User: What surface of the target does this binder cover? The target is an arrestin-like N-terminal domain-containing protein from Planctomycetota, possibly just one domain of it, and the binder is a 65-residue minibinder.

Target: MIRLIGLQPTYMPGDSLEFEYRVANVDRGSIVAVECSVCWITEGKGTEDLGVHFFQRLAGDSLAAIDWSIAQKISCPLPVSPLSYEGQLLKISWCVRARFFLNDGTELMAQQPFYLGTVTREI

Starting binder: MKRNYPFISEEEFEELLESYKEELSLEEAEQLKREARLVMKQMPPHQRNYLEVILGVLEVYEEEQ

Backbone model:
Amino acid sequence: MIRLIGLQPTYMPGDSLEFEYRVANVDRGSIVAVECSVCWITEGKGTEDLGVHFFQRLAGDSLAAIDWSIAQKISCPLPVSPLSYEGQLLKISWCVRARFFLNDGTELMAQQPFYLGTVTREI
Amino acid sequence: MKRNYPFISEEEFEELLESYKEELSLEEAEQLKREARLVMKQMPPHQRNYLEVILGVLEVYEEEQ
Repeated sequence: MIRLIGLQPTYMPGDSLEFEYRVANVDRGSIVAVECSVCWITEGKGTEDLGVHFFQRLAGDSLAAIDWSIAQKISCPLPVSPLSYEGQLLKISWCVRARFFLNDGTELMAQQPFYLGTVTREI
Repeated sequence: MKRNYPFISEEEFEELLESYKEELSLEEAEQLKREARLVMKQMPPHQRNYLEVILGVLEVYEEEQ
């Protein structure tokens, strides 16, 4: 099971997106690759498009050096565009993804959506 | 008239056109165009490719109605 920790539901352009990921109930020796991404999806009825803002892949020696007893930290600055959009027919959605590829060919994935916009939220 | 879309195949363009013929009314097509244009204003040109394809497909869809 993959857990994403520390993500907020909303961010403003230029914020630093910081989160951690960890895995439980997985044979750690079976992990052959890990991918982590921050991306946005445009959906325009009948099709979709993926934009990748941040991407990290760990495999081989990089992966072997990971201590999975510790949450893995990611920090990246968020861009000024594209903003999240929720129209009647068009949608732009941001999310974080963490993907674990196992040696038996299975894939585990966690995904957490977030909103990127210029509207200031006051507390 | 179809624009030059080097990042999408003619097959992909036609598949999207057929999807719109099955799922959109003319009113919905106009709304999708308005939303695509609105969103494109907040994007730099290099992020607009997908939305430009949508607009191009919608123009062909409307011509064939």

Reply: It covers mainly two target loops, one around Lys45 to Glu48 and the other from Ser81 to Leu90. The binder's first helix meets the former, its second helix lies along the latter, and its third reaches both. All structures and binding effects described here are computed predictions, not laboratory measurements.

User: Is it true that the binder mutation Leu51Glu would leave binding unaffected?

Reply: No, predicted binding drops sharply. Leu51, on the binder's third helix, rests against target Leu90, and with glutamate there the binder has no reliable placement. Burying a charge beside that hydrophobic side chain is probably costly. The starting sequence remains the working design.

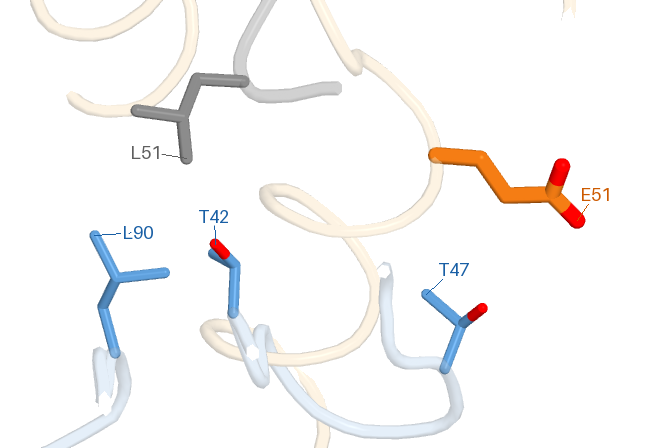
Leu51Glu overlaid on the earlier pose, with the old side chain gray, the new one orange, and target Thr42, Thr47 and Leu90 blue. Throughout, dashed lines are the polar contacts of just the one model drawn; the discussion ignores those that don't recur across predictions.

User: Is the Glu35Leu+Tyr50Thr mutant going to bind worse?

Reply: Yes, far worse in the prediction, with no convincing complex. Binder Glu35, on the second helix, hydrogen-bonds to the backbone of target Gln88, Leu89 and Leu90. Binder Tyr50, on the third, does likewise with target Gly44, Thr47 and Glu48. Leucine's side chain cannot form such bonds and threonine has less reach, so either could be responsible.

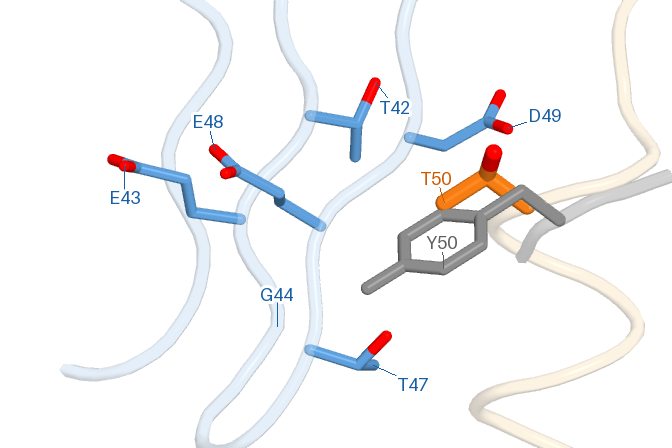
Tyr50Thr overlaid on the earlier pose, near target Gly44, Thr47, Glu48 and Asp49.

User: True or false: relative to the working design, Glu28Gly+Val39Trp would favor binding.

Reply: False; it is predicted to disfavor binding strongly. On the binder's second helix, Glu28 only grazes target Leu89, while Val39 nestles among target Tyr85, Leu90 and Ile92. The mutant has no dependable bound position. Tryptophan may overfill that space, and glycine may loosen the helix.

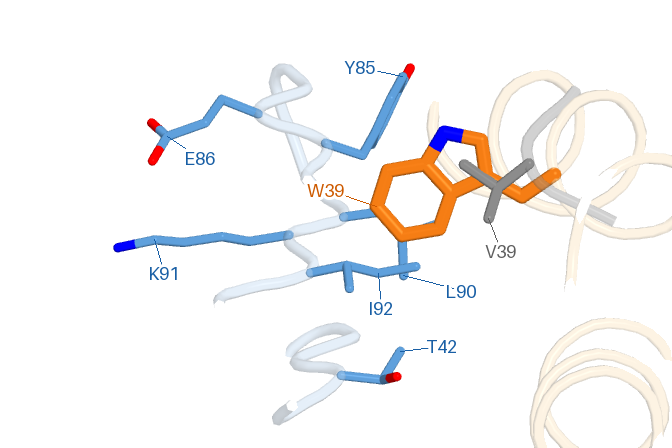
Val39Trp overlaid on the earlier pose, near target Tyr85, Leu90 and Ile92.

User: Would Ser19Phe leave binding unaffected?

Reply: No, predicted binding rises. Ser19, on the binder's first helix, has no lasting contact, whereas phenylalanine lies against target Lys45 and Gly46. The ring probably helps by covering nonpolar surface that serine cannot reach. Binder Tyr20 also gains a hydrogen bond to the Lys45 backbone, and binder Ile54 meets target Thr47. This mutant becomes the working design.

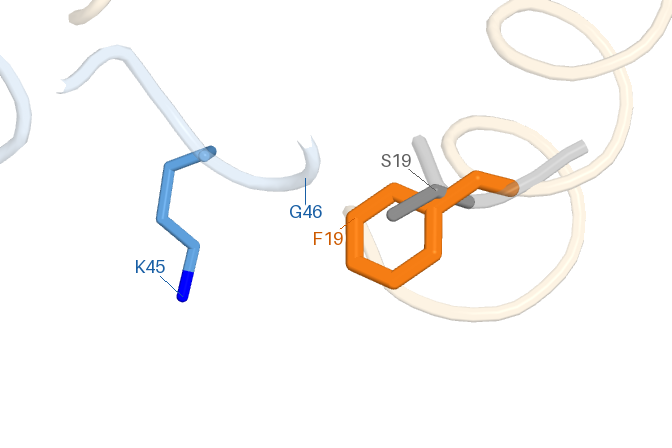
Ser19Phe with target Lys45 and Gly46.

User: Is Glu35Met+Tyr50Arg going to bind worse?

Reply: Yes, much worse by prediction, and no clear binding mode emerges. Methionine cannot reproduce glutamate's bonds to the target backbone at Gln88 to Leu90, and arginine may fit poorly where the tyrosine ring meets target Thr42 and Thr47. The two effects cannot be separated here.

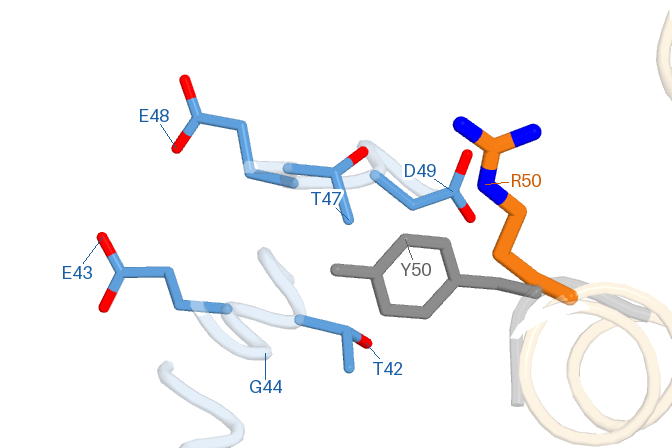
Tyr50Arg overlaid on the earlier pose, near target Thr42, Thr47, Glu48 and Asp49.

User: True or false: Tyr20Phe+Gln31Glu would improve on the working design.

Reply: False; modelled binding weakens. Without its hydroxyl, binder residue 20 loses its hydrogen bonds to the backbone of target Gly44 and Lys45 and hardly reaches the lysine. Glu31, on the binder's second helix, still touches target Gln88 and Leu89. Elsewhere, binder Ile54 leaves target Thr47, and gains such as a salt bridge from binder Glu28 to target Lys45 do not compensate. The missing hydroxyl is a plausible cause, though it is not tested alone.

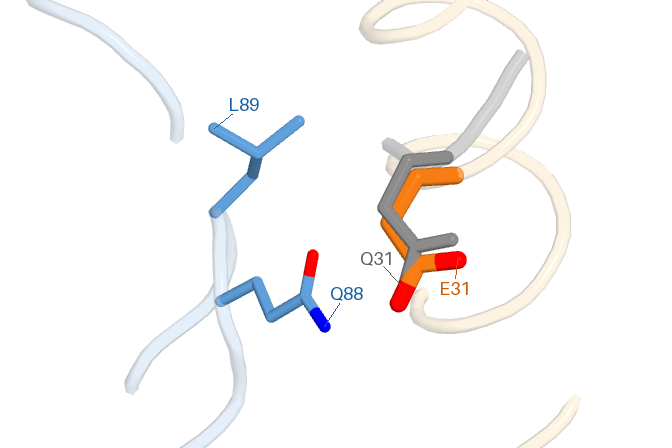
Gln31Glu with target Gln88 and Leu89.

User: Is it true that Gln31His+Leu51Trp would make no difference?

Reply: No, binding is expected to drop. Binder His31 adds a hydrogen bond to target Gln88, and Trp51 reaches target Thr42 and Thr47 as well as Leu90. However, binder Gln47 loses its hydrogen bonds to target Ser81, and binder Leu16 leaves target Thr47. The bulky ring may shift the binder, trading existing contacts for new ones.

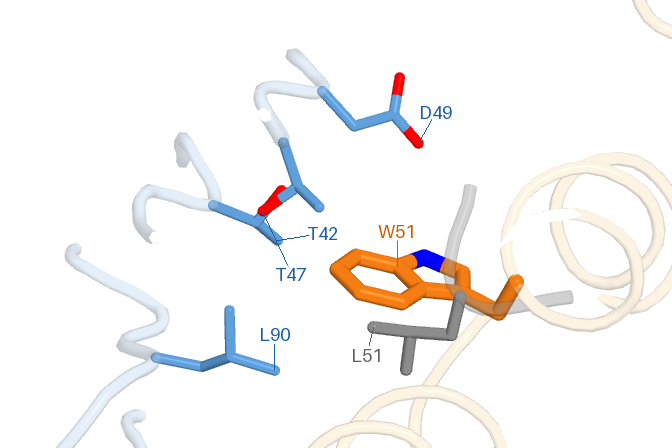
Leu51Trp with target Thr42, Thr47, Asp49 and Leu90.

User: Will Leu24Val+Glu35Val bind worse?

Reply: Yes, the prediction is far worse, with no settled docking. Leu24, in a binder loop, leans on target Lys45, which valine might not reach. At binder position 35, valine offers no side-chain hydrogen bonds and suits a helix less well than glutamate.

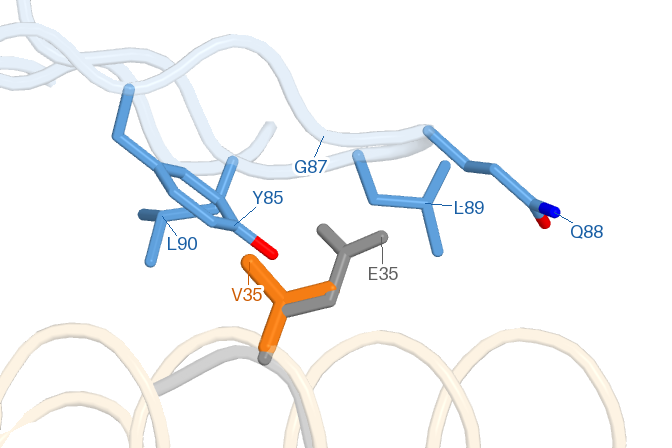
Glu35Val overlaid on the earlier pose, near target Tyr85 and Gly87 to Leu90.

User: True or false: Glu35Gly alone would favor binding.

Reply: False; computed binding falls steeply. Replacing this one residue is enough to leave the complex uncertain. The glutamate lies against target Tyr85 and Gly87, and its carboxylate probably anchors the binder by accepting hydrogen bonds from the backbone NH groups of target Gln88 to Leu90. Glycine has no side chain to do this.

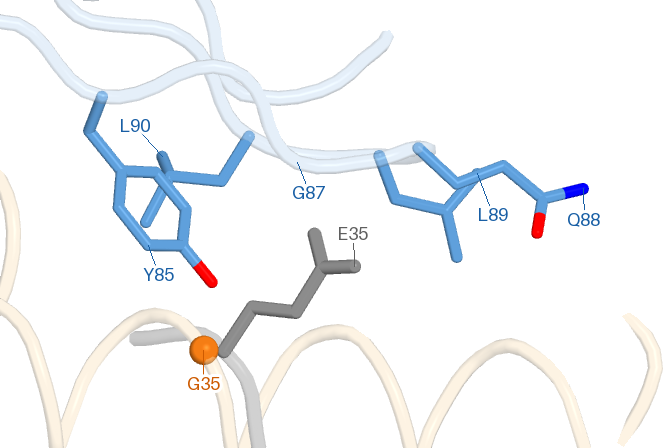
Glu35Gly with target Tyr85 and Gly87 to Leu90.

User: Would binding be unchanged by Glu35Met+Met43Leu?

Reply: No, it is predicted to drop greatly, and the binder cannot be placed reliably. Met43, in a binder loop, touches target Pro82, and leucine's effect there is unknown. Losing the carboxylate of binder Glu35 could explain the result by itself.

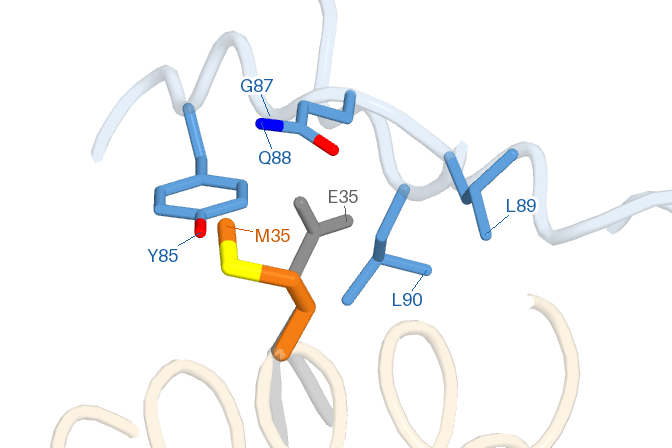
Glu35Met overlaid on the earlier pose, near target Tyr85 and Gly87 to Leu90.

User: Is the Glu35Lys+Leu51Val mutant going to bind worse?

Reply: Yes, far worse as modelled, without a trustworthy complex. Lysine presents a hydrogen-bond donor where the target backbone appears to need an acceptor. Valine may also weaken the contact between binder position 51 and target Leu90.

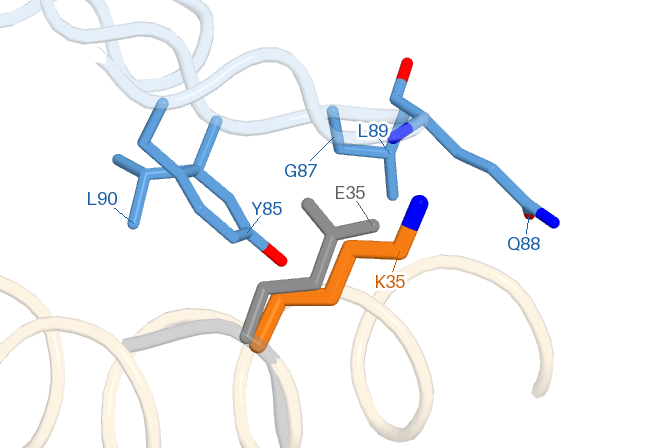
Glu35Lys overlaid on the earlier pose, near target Tyr85 and Gly87 to Leu90.

User: True or false: relative to the working design, Ile54Val would favor binding.

Reply: False; predicted binding is about the same. The shorter side chain, on the binder's third helix, no longer holds contact with target Thr47. Binder Tyr20 and Tyr50 also lose bonds to the backbone of target Lys45 and Glu48, respectively. These losses seem tolerable, but the mutation is not carried forward.

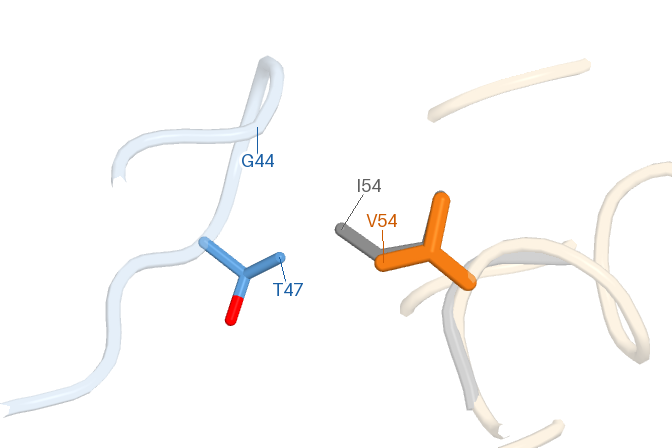
Ile54Val with target Gly44 and Thr47.

User: Is it true that Ala36Val+Tyr50Asn would leave binding unaffected?

Reply: No, modelled binding improves. Binder Asn50 keeps a hydrogen bond to the backbone of target Thr47 and contact with Asp49, giving up tyrosine's other interactions. Val36, on the binder's second helix, only skims target Leu90, as alanine does. Binder Val39 gains contact with target Ile92, while some packing is lost elsewhere, including binder Phe19 on target Gly46. The contacts do not explain the gain, and neither mutation can be credited alone. Both join Ser19Phe in the working design.

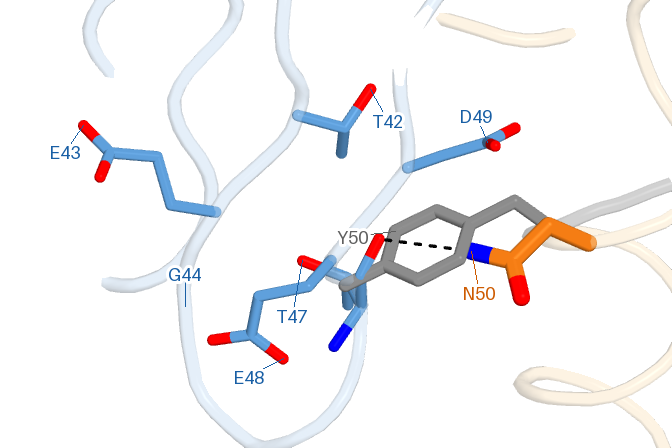
Tyr50Asn with target Thr42, Gly44, Thr47, Glu48 and Asp49.

User: Is Gln31Glu+Ile54Val going to bind worse?

Reply: No, it is expected to bind about equally. Binder residue 31 keeps target Leu89 but loses Gln88, and binder Val54 now retains target Thr47. Binder Asn50 gains a bond to the backbone of target Glu48. These similar-shaped replacements appear tolerated, and the working design stays as it is.

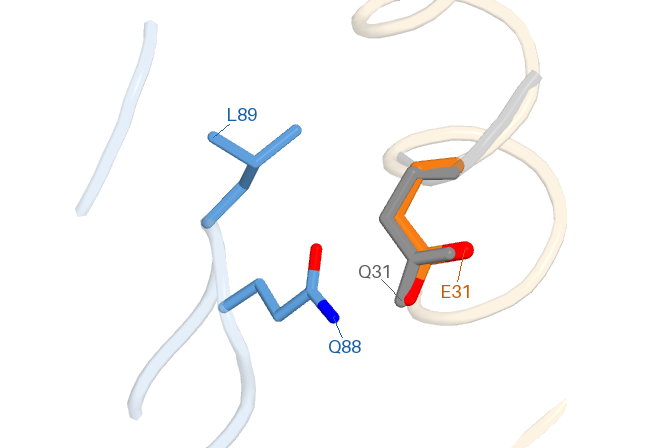
Gln31Glu with target Gln88 and Leu89.

User: True or false: Gln42Asn+Pro44Ala would favor binding.

Reply: True, according to the prediction. Gln42, on the binder's second helix, rests on target Leu83, while the shorter asparagine only brushes target Ser81 to Leu83. Binder loop residue 44 scarcely meets Ser81 in either form. The new contacts come from binder Gln47, which settles against Ser81 and hydrogen-bonds to its backbone and side chain. Together the mutations may let the binder's loop position Gln47 better. Both are carried forward.

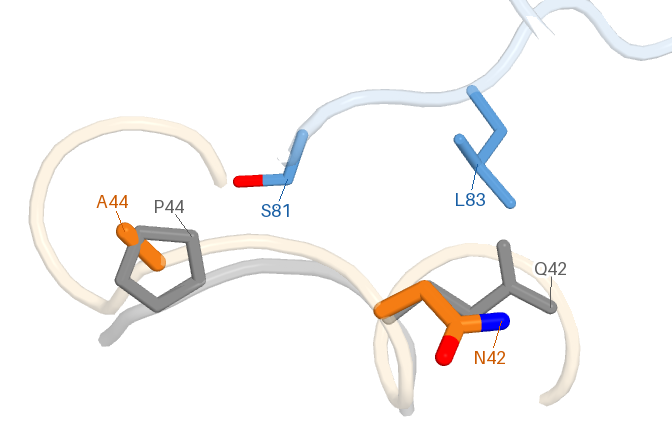
Gln42Asn+Pro44Ala with target Ser81 and Leu83.

User: Would Phe19Met+Glu35Tyr leave binding as it is?

Reply: No, predicted binding is far weaker, with no well-defined complex. Methionine replaces the ring lying on target Lys45, and tyrosine probably cannot fit against target Gln88 to Leu90 or bond to their backbone as glutamate does. Neither mutation is kept.

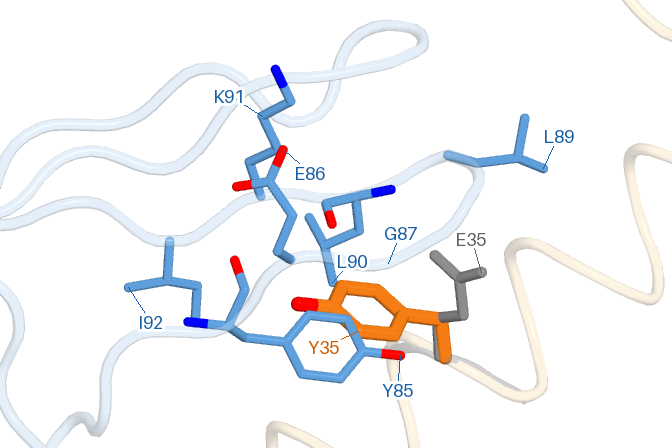
Glu35Tyr overlaid on the earlier pose, near target Tyr85, Gly87, Leu89 and Leu90.

User: Which design is best overall?

Reply: The one carrying Ser19Phe+Ala36Val+Gln42Asn+Pro44Ala+Tyr50Asn. It is predicted to bind far better than the start, and its interface is modelled with confidence.

Final binder: MKRNYPFISEEEFEELLEFYKEELSLEEAEQLKREVRLVMKNMAPHQRNNLEVILGVLEVYEEEQ

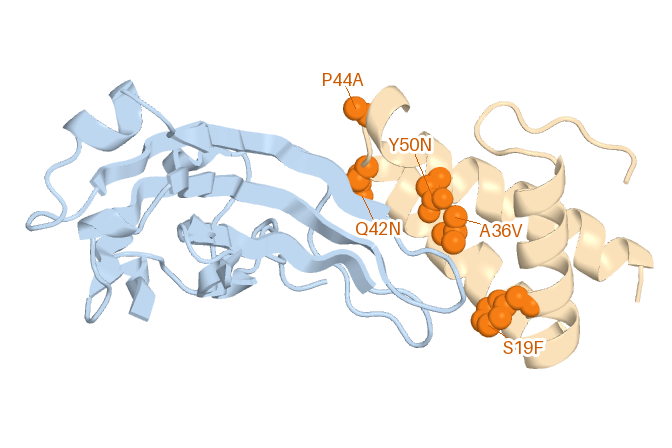
The final complex, with the target pale blue, the binder pale orange and side chains that differ from the start as orange spheres.

User: What does this target want from a binder?

Reply: Above all, the predictions favor glutamate at binder position 35, bonded to the backbone of target Gln88 to Leu90. Every mutant lacking it fares far worse. Around it they favor moderately sized hydrophobic side chains: binder Leu32, Leu38 and Val39 over the patch formed by target Tyr85, Leu89, Leu90 and Ile92, and binder Leu51 beside target Thr47.

At target Lys45, they favor aromatic rings at binder positions 19 and 20, probably with the hydroxyl of Tyr20 intact. Polar side chains secure the rest, with binder Gln47 bonding to target Ser81 and binder Asn50 to the backbone of target Thr47 and Glu48. Binder positions 31 and 54 tolerate similar-shaped replacements.

The predictions argue against replacing binder Glu35 or putting a negative charge at 51 and, less certainly because those mutations come in pairs, against tryptophan at 39 or 51.